The target was a CopG-family ribbon-helix-helix protein from Akkermansia, possibly a single domain of it. Its site was mostly helical, with hydrophobic side chains and serines bordered by charged residues.

Target sequence: MRPIDKENTATISLQIRFTKKQIEEIDETAEQFEMSRSEIIRLSCSSGLVALKKLTPEGLKKAVSRLLTEE

Starting minibinder, 77 residues: NKKEKELEKAIESIVELAKNSSDLEKIYDAILKVLAEFAESKKEMKEILEKLMEKAIKSKNARLYFVAKFIHRFVSQ

Predicted structure:
């Protein structure tokens, strides 16, 4: 039996306040994708952190930056 | 036409990748590659991304949806 991978299990809890509009968007998305509120929040965070790495001026210069330089 | 057919094939390839992988970086890279290869304007980038968001909703794939949405927001600012 393989050891349980505890590094990939959510074990830390935080209390965070959201605005009413934020919670409404989270709940709409959770319903649309049939996921829990917590799953949507965690996925949004993970996706956003990757976006910060991928969507930089340097990273985009190779991929799509030519199309972002308009006007 | 041939370019539009190739774009649809590339879009379906991204949808399939997102079904079989939870690796967000791979999904970002695949979408950015398609945008770089096929889009000739900001408007075309938005259209491709909106189509990906529609397909993510249809396939119930939240990872694909969020990745496409983050890129869409970045392109739109």
């Amino acid at each position: 039996m393989r050891p349980i991978d505890k590094e990939n299990t959510a074990t830390i809890s935080l209390q965070i306040r959201f605005t009413k509009k934020q919670i409404e968007e989270i709940d709409e998305t959770a319903e649309q994708f049939e996921m829990s509120r917590s799953e949507i929040i965690r996925l949004s965070c993970s996706s956003g952190l990757v976006a910060l790495k991928k969507l930089t001026p340097e990273g985009l210069k190779k991929a799509v930056s030519r199309l972002l330089t308009e006007e | 036409n041939k370019k539009e057919k190739e774009l649809e094939k590339a879009i379906e390839s991204i949808v399939e990748l997102a079904k079989n992988s939870s690796d967000l970086e791979k999904i970002y890279d695949a979408i950015l590659k398609v945008l770089a290869e096929f889009a000739e304007s900001k408007k075309e980038m938005k259209e491709i991304l909106e189509k990906l968001m529609e397909k993510a909703i249809k396939s119930k794939n939240a990872r694909l949806y969020f990745v496409a949405k983050f890129i869409h927001r970045f392109v739109s600012q």

All structures and outcomes here were computed, not measured. Each candidate added binder mutations to the parent, meaning the best design up to that point.

## Candidate 1

K3R, I57K, R73A and F74Y together had a positive predicted effect and were carried forward. On binder helix 4, Y74 kept the phenylalanine's contacts with target L55, L60 and L68, while A73 gave up a salt bridge to target E25. Binder K57 still met target Q32 but left F33, and position 3 stayed outside the interface. These contacts did not explain the gain.

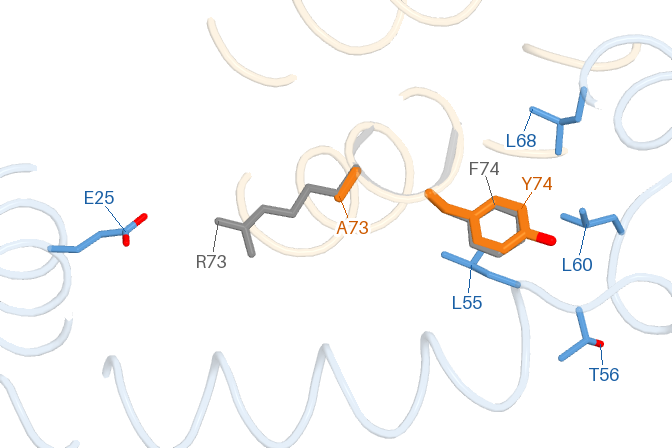
F74Y and R73A with target E25, L55, T56, L60 and L68, showing old side chains in gray, new ones in orange and target residues in blue. Throughout, dashed lines are the polar contacts of just the one model drawn; the text counts only contacts that most of the models share.

## Candidate 2

With M45W, A56L, A62Y and F70I, predicted affinity was far lower than the parent's, and the binder could not be placed reliably. Binder M45 had rested on target L67 and L68, and binder F70 on target S47, G48 and A51. Both alanines had lain by target F33, so enlarging them may have crowded that patch.

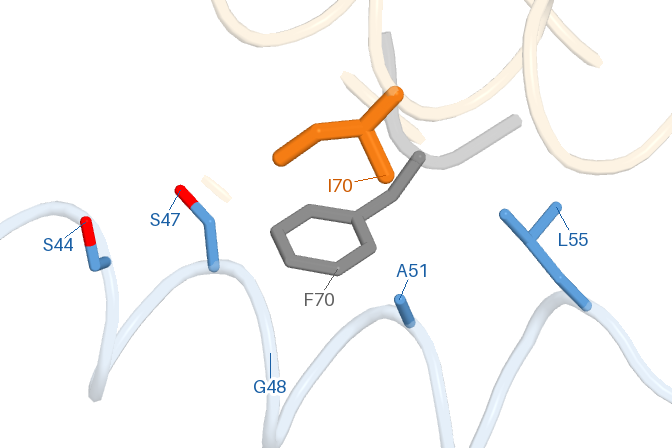
F70I with target S44, S47, G48, A51 and L55.

## Candidate 3

K33M and Y65D were expected to hurt greatly, and no dependable complex emerged. Binder K33 had only grazed target K61, whereas binder Y65 had lain against target F33. Exchanging that ring for a charge beside a hydrophobic residue was the likelier cause.

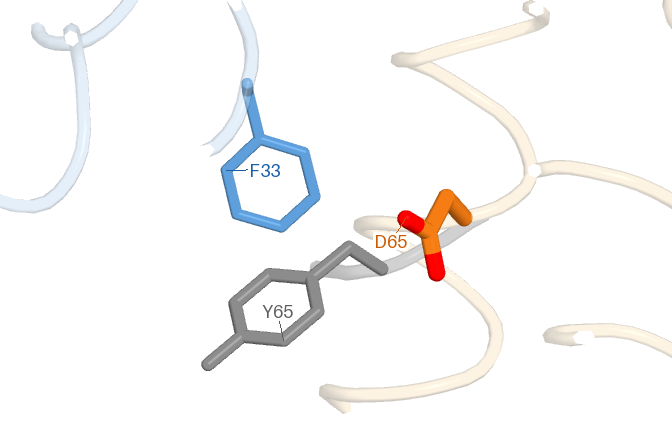
Y65D with target F33.

## Candidate 4

The predicted effect of E40I and A62V was negative. Binder loop position 40 remained peripheral. V62 kept the alanine's contacts with target F33 and M35, but binder F66 lost target T29 and I40 and gained S47. The branched valine may have shifted how helix 4 sat.

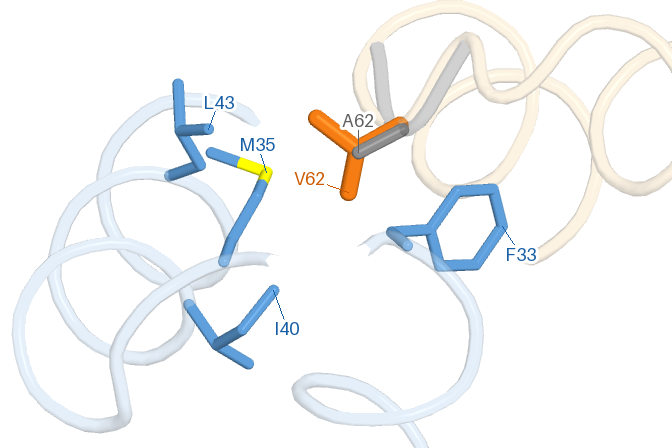
A62V with target F33, M35, I40 and L43.

## Candidate 5

K57F, K60M, Y65I and V75I gave much lower predicted affinity and an uncertain binding mode. Binder K60 had formed a salt bridge with target E34 and a hydrogen bond to the Q32 backbone, chemistry that a methionine side chain lacks. Binder positions 57, 65 and 75 had met target Q32, F33 and L68 respectively, so any of them could have contributed.

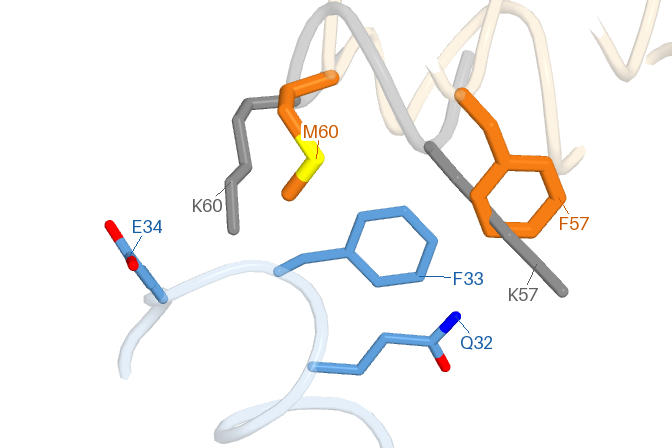
K60M and K57F with target Q32, F33 and E34.

## Candidate 6

Y28E with A62E had a strongly negative predicted effect, leaving no trustworthy arrangement. Binder Y28, on helix 2, had covered target V50, A51 and K54 and hydrogen-bonded to the S47 backbone. Binder A62 had faced target F33 and M35. Burying glutamate at either largely nonpolar patch was probably costly.

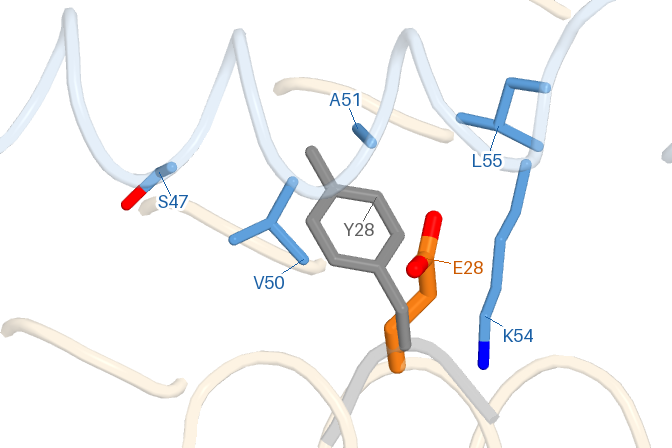
Y28E with target S47, V50, A51, K54 and L55.

## Candidate 7

Predicted affinity was lower with Y28T and A36I. Of the tyrosine's target partners, the shorter threonine retained only K54, and binder L32 lost target L55 and L60. Binder position 36 traded target K61 for A63 and a backbone hydrogen bond to R66. Neither these nor other new contacts appeared to make up for the missing ring.

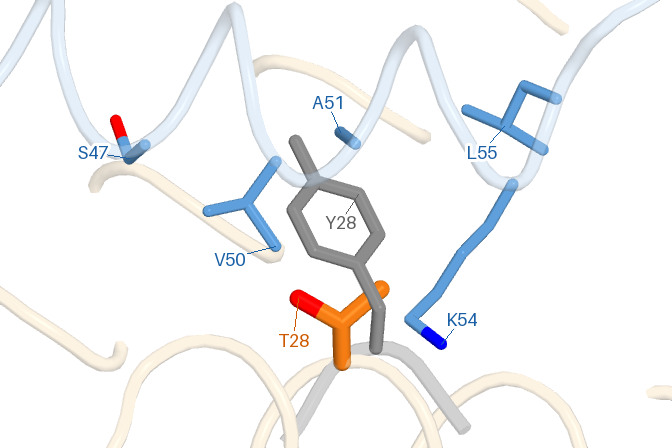
Y28T with target S47, V50, A51, K54 and L55.

## Candidate 8

R63D and V67A, both on helix 4, were expected to help and joined the parent. Binder D63 only brushed target L43, where arginine had rested, and binder A67 came into light contact with target S47. Meanwhile, binder L24 gained target L43 and S47, and binder E25 gained target V50. The smaller side chains may have let helix 2 settle closer, though neither was tested alone.

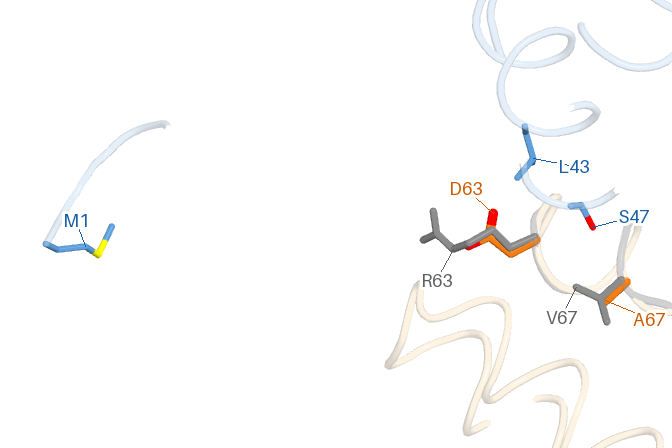
R63D and V67A with target M1, L43 and S47.

## Candidate 9

E25Q, L35I, E40A and A56Q had a negative predicted effect against the new parent. Binder Q25 stayed on target V50 and K54 but lost the salt bridge to K53, and the bridge from binder K60 to target E34 also disappeared. Binder I35 met target V64 more fully, while positions 40 and 56 remained marginal. Lost charge pairing plausibly outweighed the extra packing.

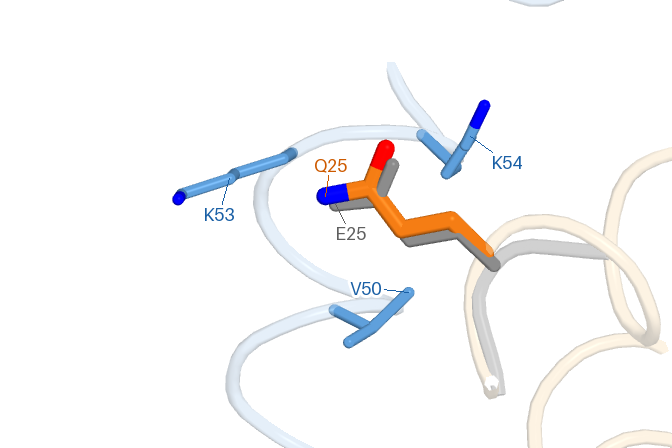
E25Q with target V50, K53 and K54.

## Candidate 10

For L24V, Y28A, K60R and D63E, predicted affinity was far lower. Binder V24 kept only target S47, and binder A28 scarcely reached target K54. Binder R60 preserved the salt bridge to target E34 but not the hydrogen bond to Q32, and binder E63 added a bridge to target R2. That added pairing seemed a poor substitute for helix 2's lost coverage.

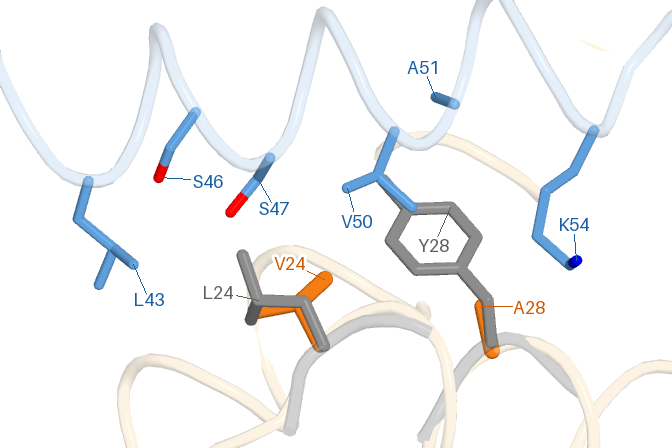
L24V and Y28A with target L43, S46, S47, V50, A51 and K54.

## Candidate 11

The combination of Y28P, E40G, D63Q and F66L was expected to hurt severely. Binder P28 lost target V50 and the hydrogen bonds to S47, and proline may also have distorted helix 2. Binder L66 held target L43 but no longer reached T29, I40 or S44. Binder Q63 leaned on target L43, and binder G40 stayed peripheral.

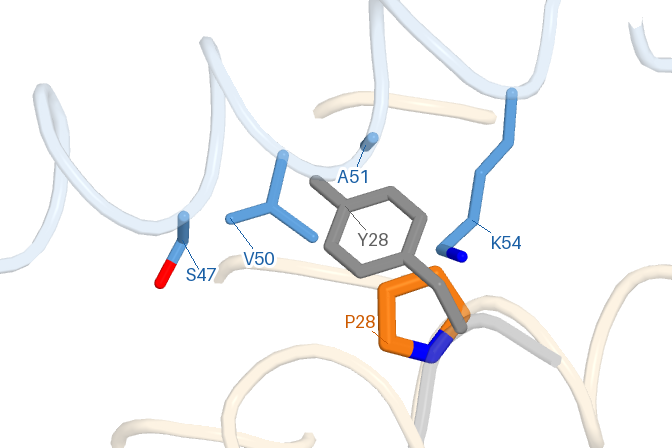
Y28P with target S47, V50, A51 and K54.

## Candidate 12

S13A and S22G left predicted affinity about unchanged and were not kept. These binder positions, in helix 1 and a loop, made no persistent target contact before or after.

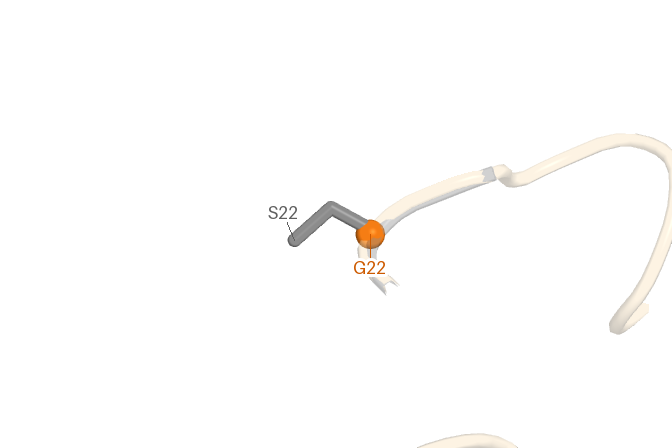
S22G, with no target residue near enough to draw.

## Candidate 13

The predicted effect of L24H, L32Y, F70M and I71T was strongly negative. Binder M70 retained target A51 but lost S47 and G48, a small-residue surface suited to a flat ring. Binder H24 and Y32 added hydrogen bonds to the target backbone at S47 and K54, and binder T71 still met target L55. The lost ring, or burial of more polar groups, may have outweighed those bonds.

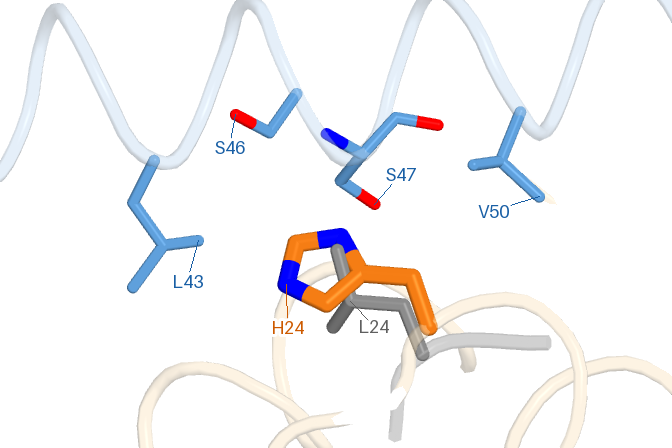
L24H with target L43, S46, S47 and V50.

## Candidate 14

L24I, L35F, K42R and A62D sent predicted affinity far lower. Binder D62 sat against target F33, M35 and L43, probably an unfavorable setting for a charge. Binder I24 lost target L43, and binder positions 35 and 42 lost their faint contacts. The hydrogen bond from binder K60 to target Q32 also vanished.

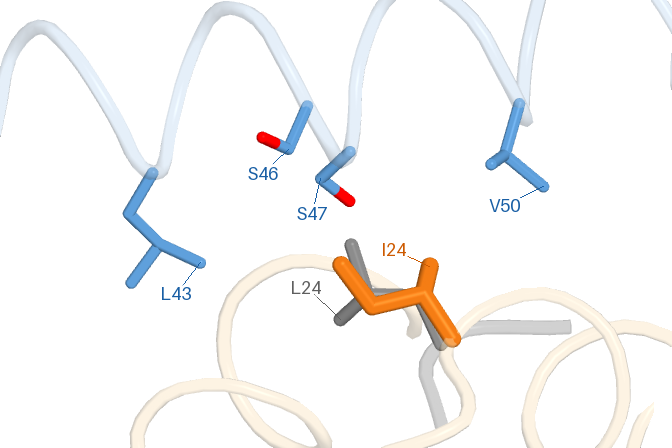
L24I with target L43, S46, S47 and V50.

## Candidate 15

Together, L24M, K42L, F66S and V75L were expected to hurt. Binder S66 hydrogen-bonded to target S47 but gave up T29, I40 and S44. Binder M24 merely skimmed the target, binder L75 left target L68, and binder L42 stayed marginal. Thinner hydrophobic packing was the likely cost.

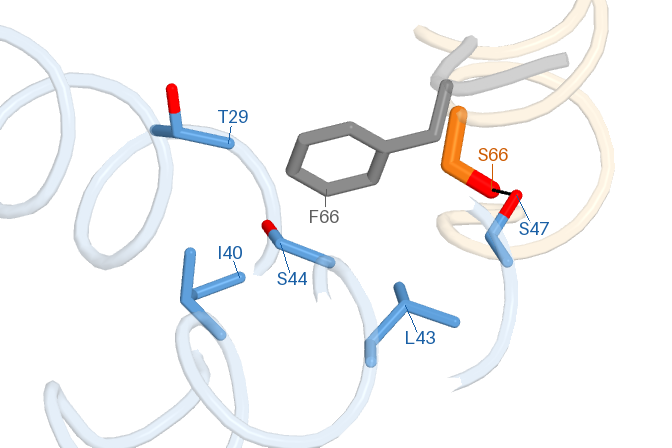
F66S with target T29, I40, L43, S44 and S47.

## Candidate 16

A62W and A67L had a large negative predicted effect, with no reliable placement of the binder. Binder A62 had fitted against target F33 and M35, and binder A67 had just reached target S47. The bulkier replacements probably lacked room.

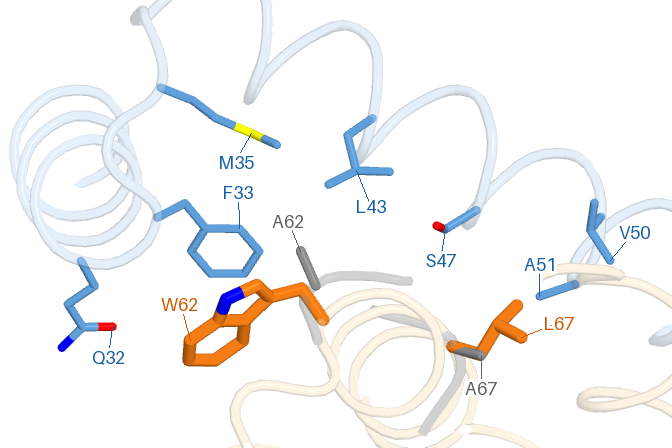
A62W and A67L with target F33, M35, L43, S47 and nearby residues.

## The resulting design

Candidate 8 was the best overall, carrying K3R, I57K, R63D, V67A, R73A and F74Y. Its predicted affinity was far higher than the starting design's, and its interface was modelled with confidence.

Final sequence: NKREKELEKAIESIVELAKNSSDLEKIYDAILKVLAEFAESKKEMKEILEKLMEKAKKSKNADLYFAAKFIHAYVSQ

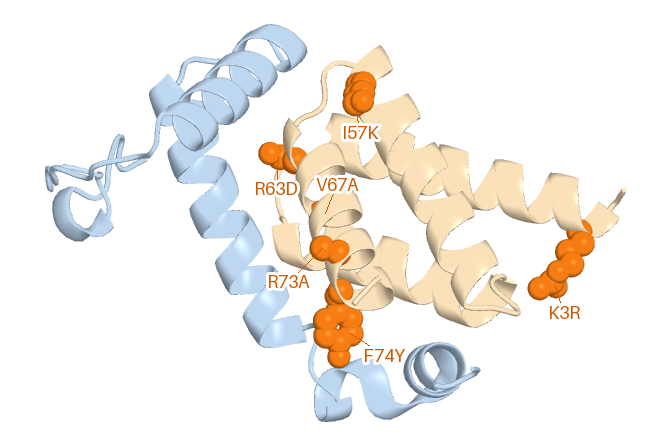
The final complex, with the target pale blue, the binder pale orange and side chains changed from the start as orange spheres.

Because mutations came in groups, preferences at single positions remained inferences. The predictions favored an aromatic core on the binder: Y28 over target V50, A51 and K54 with hydrogen bonds to S47; F66 against target T29, I40, L43 and S44; and F70 across target S47, G48 and A51. Binder L24 extended this surface, with leucine preferred in every comparison. Binder L32, M45, I71, Y74 and V75 supplied hydrophobic cover for target L55, L60, L67 and L68, and binder Y65 covered target F33.

At the edges, the predictions favored an acid at binder position 25 for target K53 and lysine at binder position 60 for target E34 and Q32; binder D29 also paired with target K54. They favored alanine at binder position 62, and the smaller D63 and A67 together. They disfavored designs that put bulk or charge at 62, removed the rings at 28, 65, 66 or 70, or traded hydrophobic packing for extra polar bonds.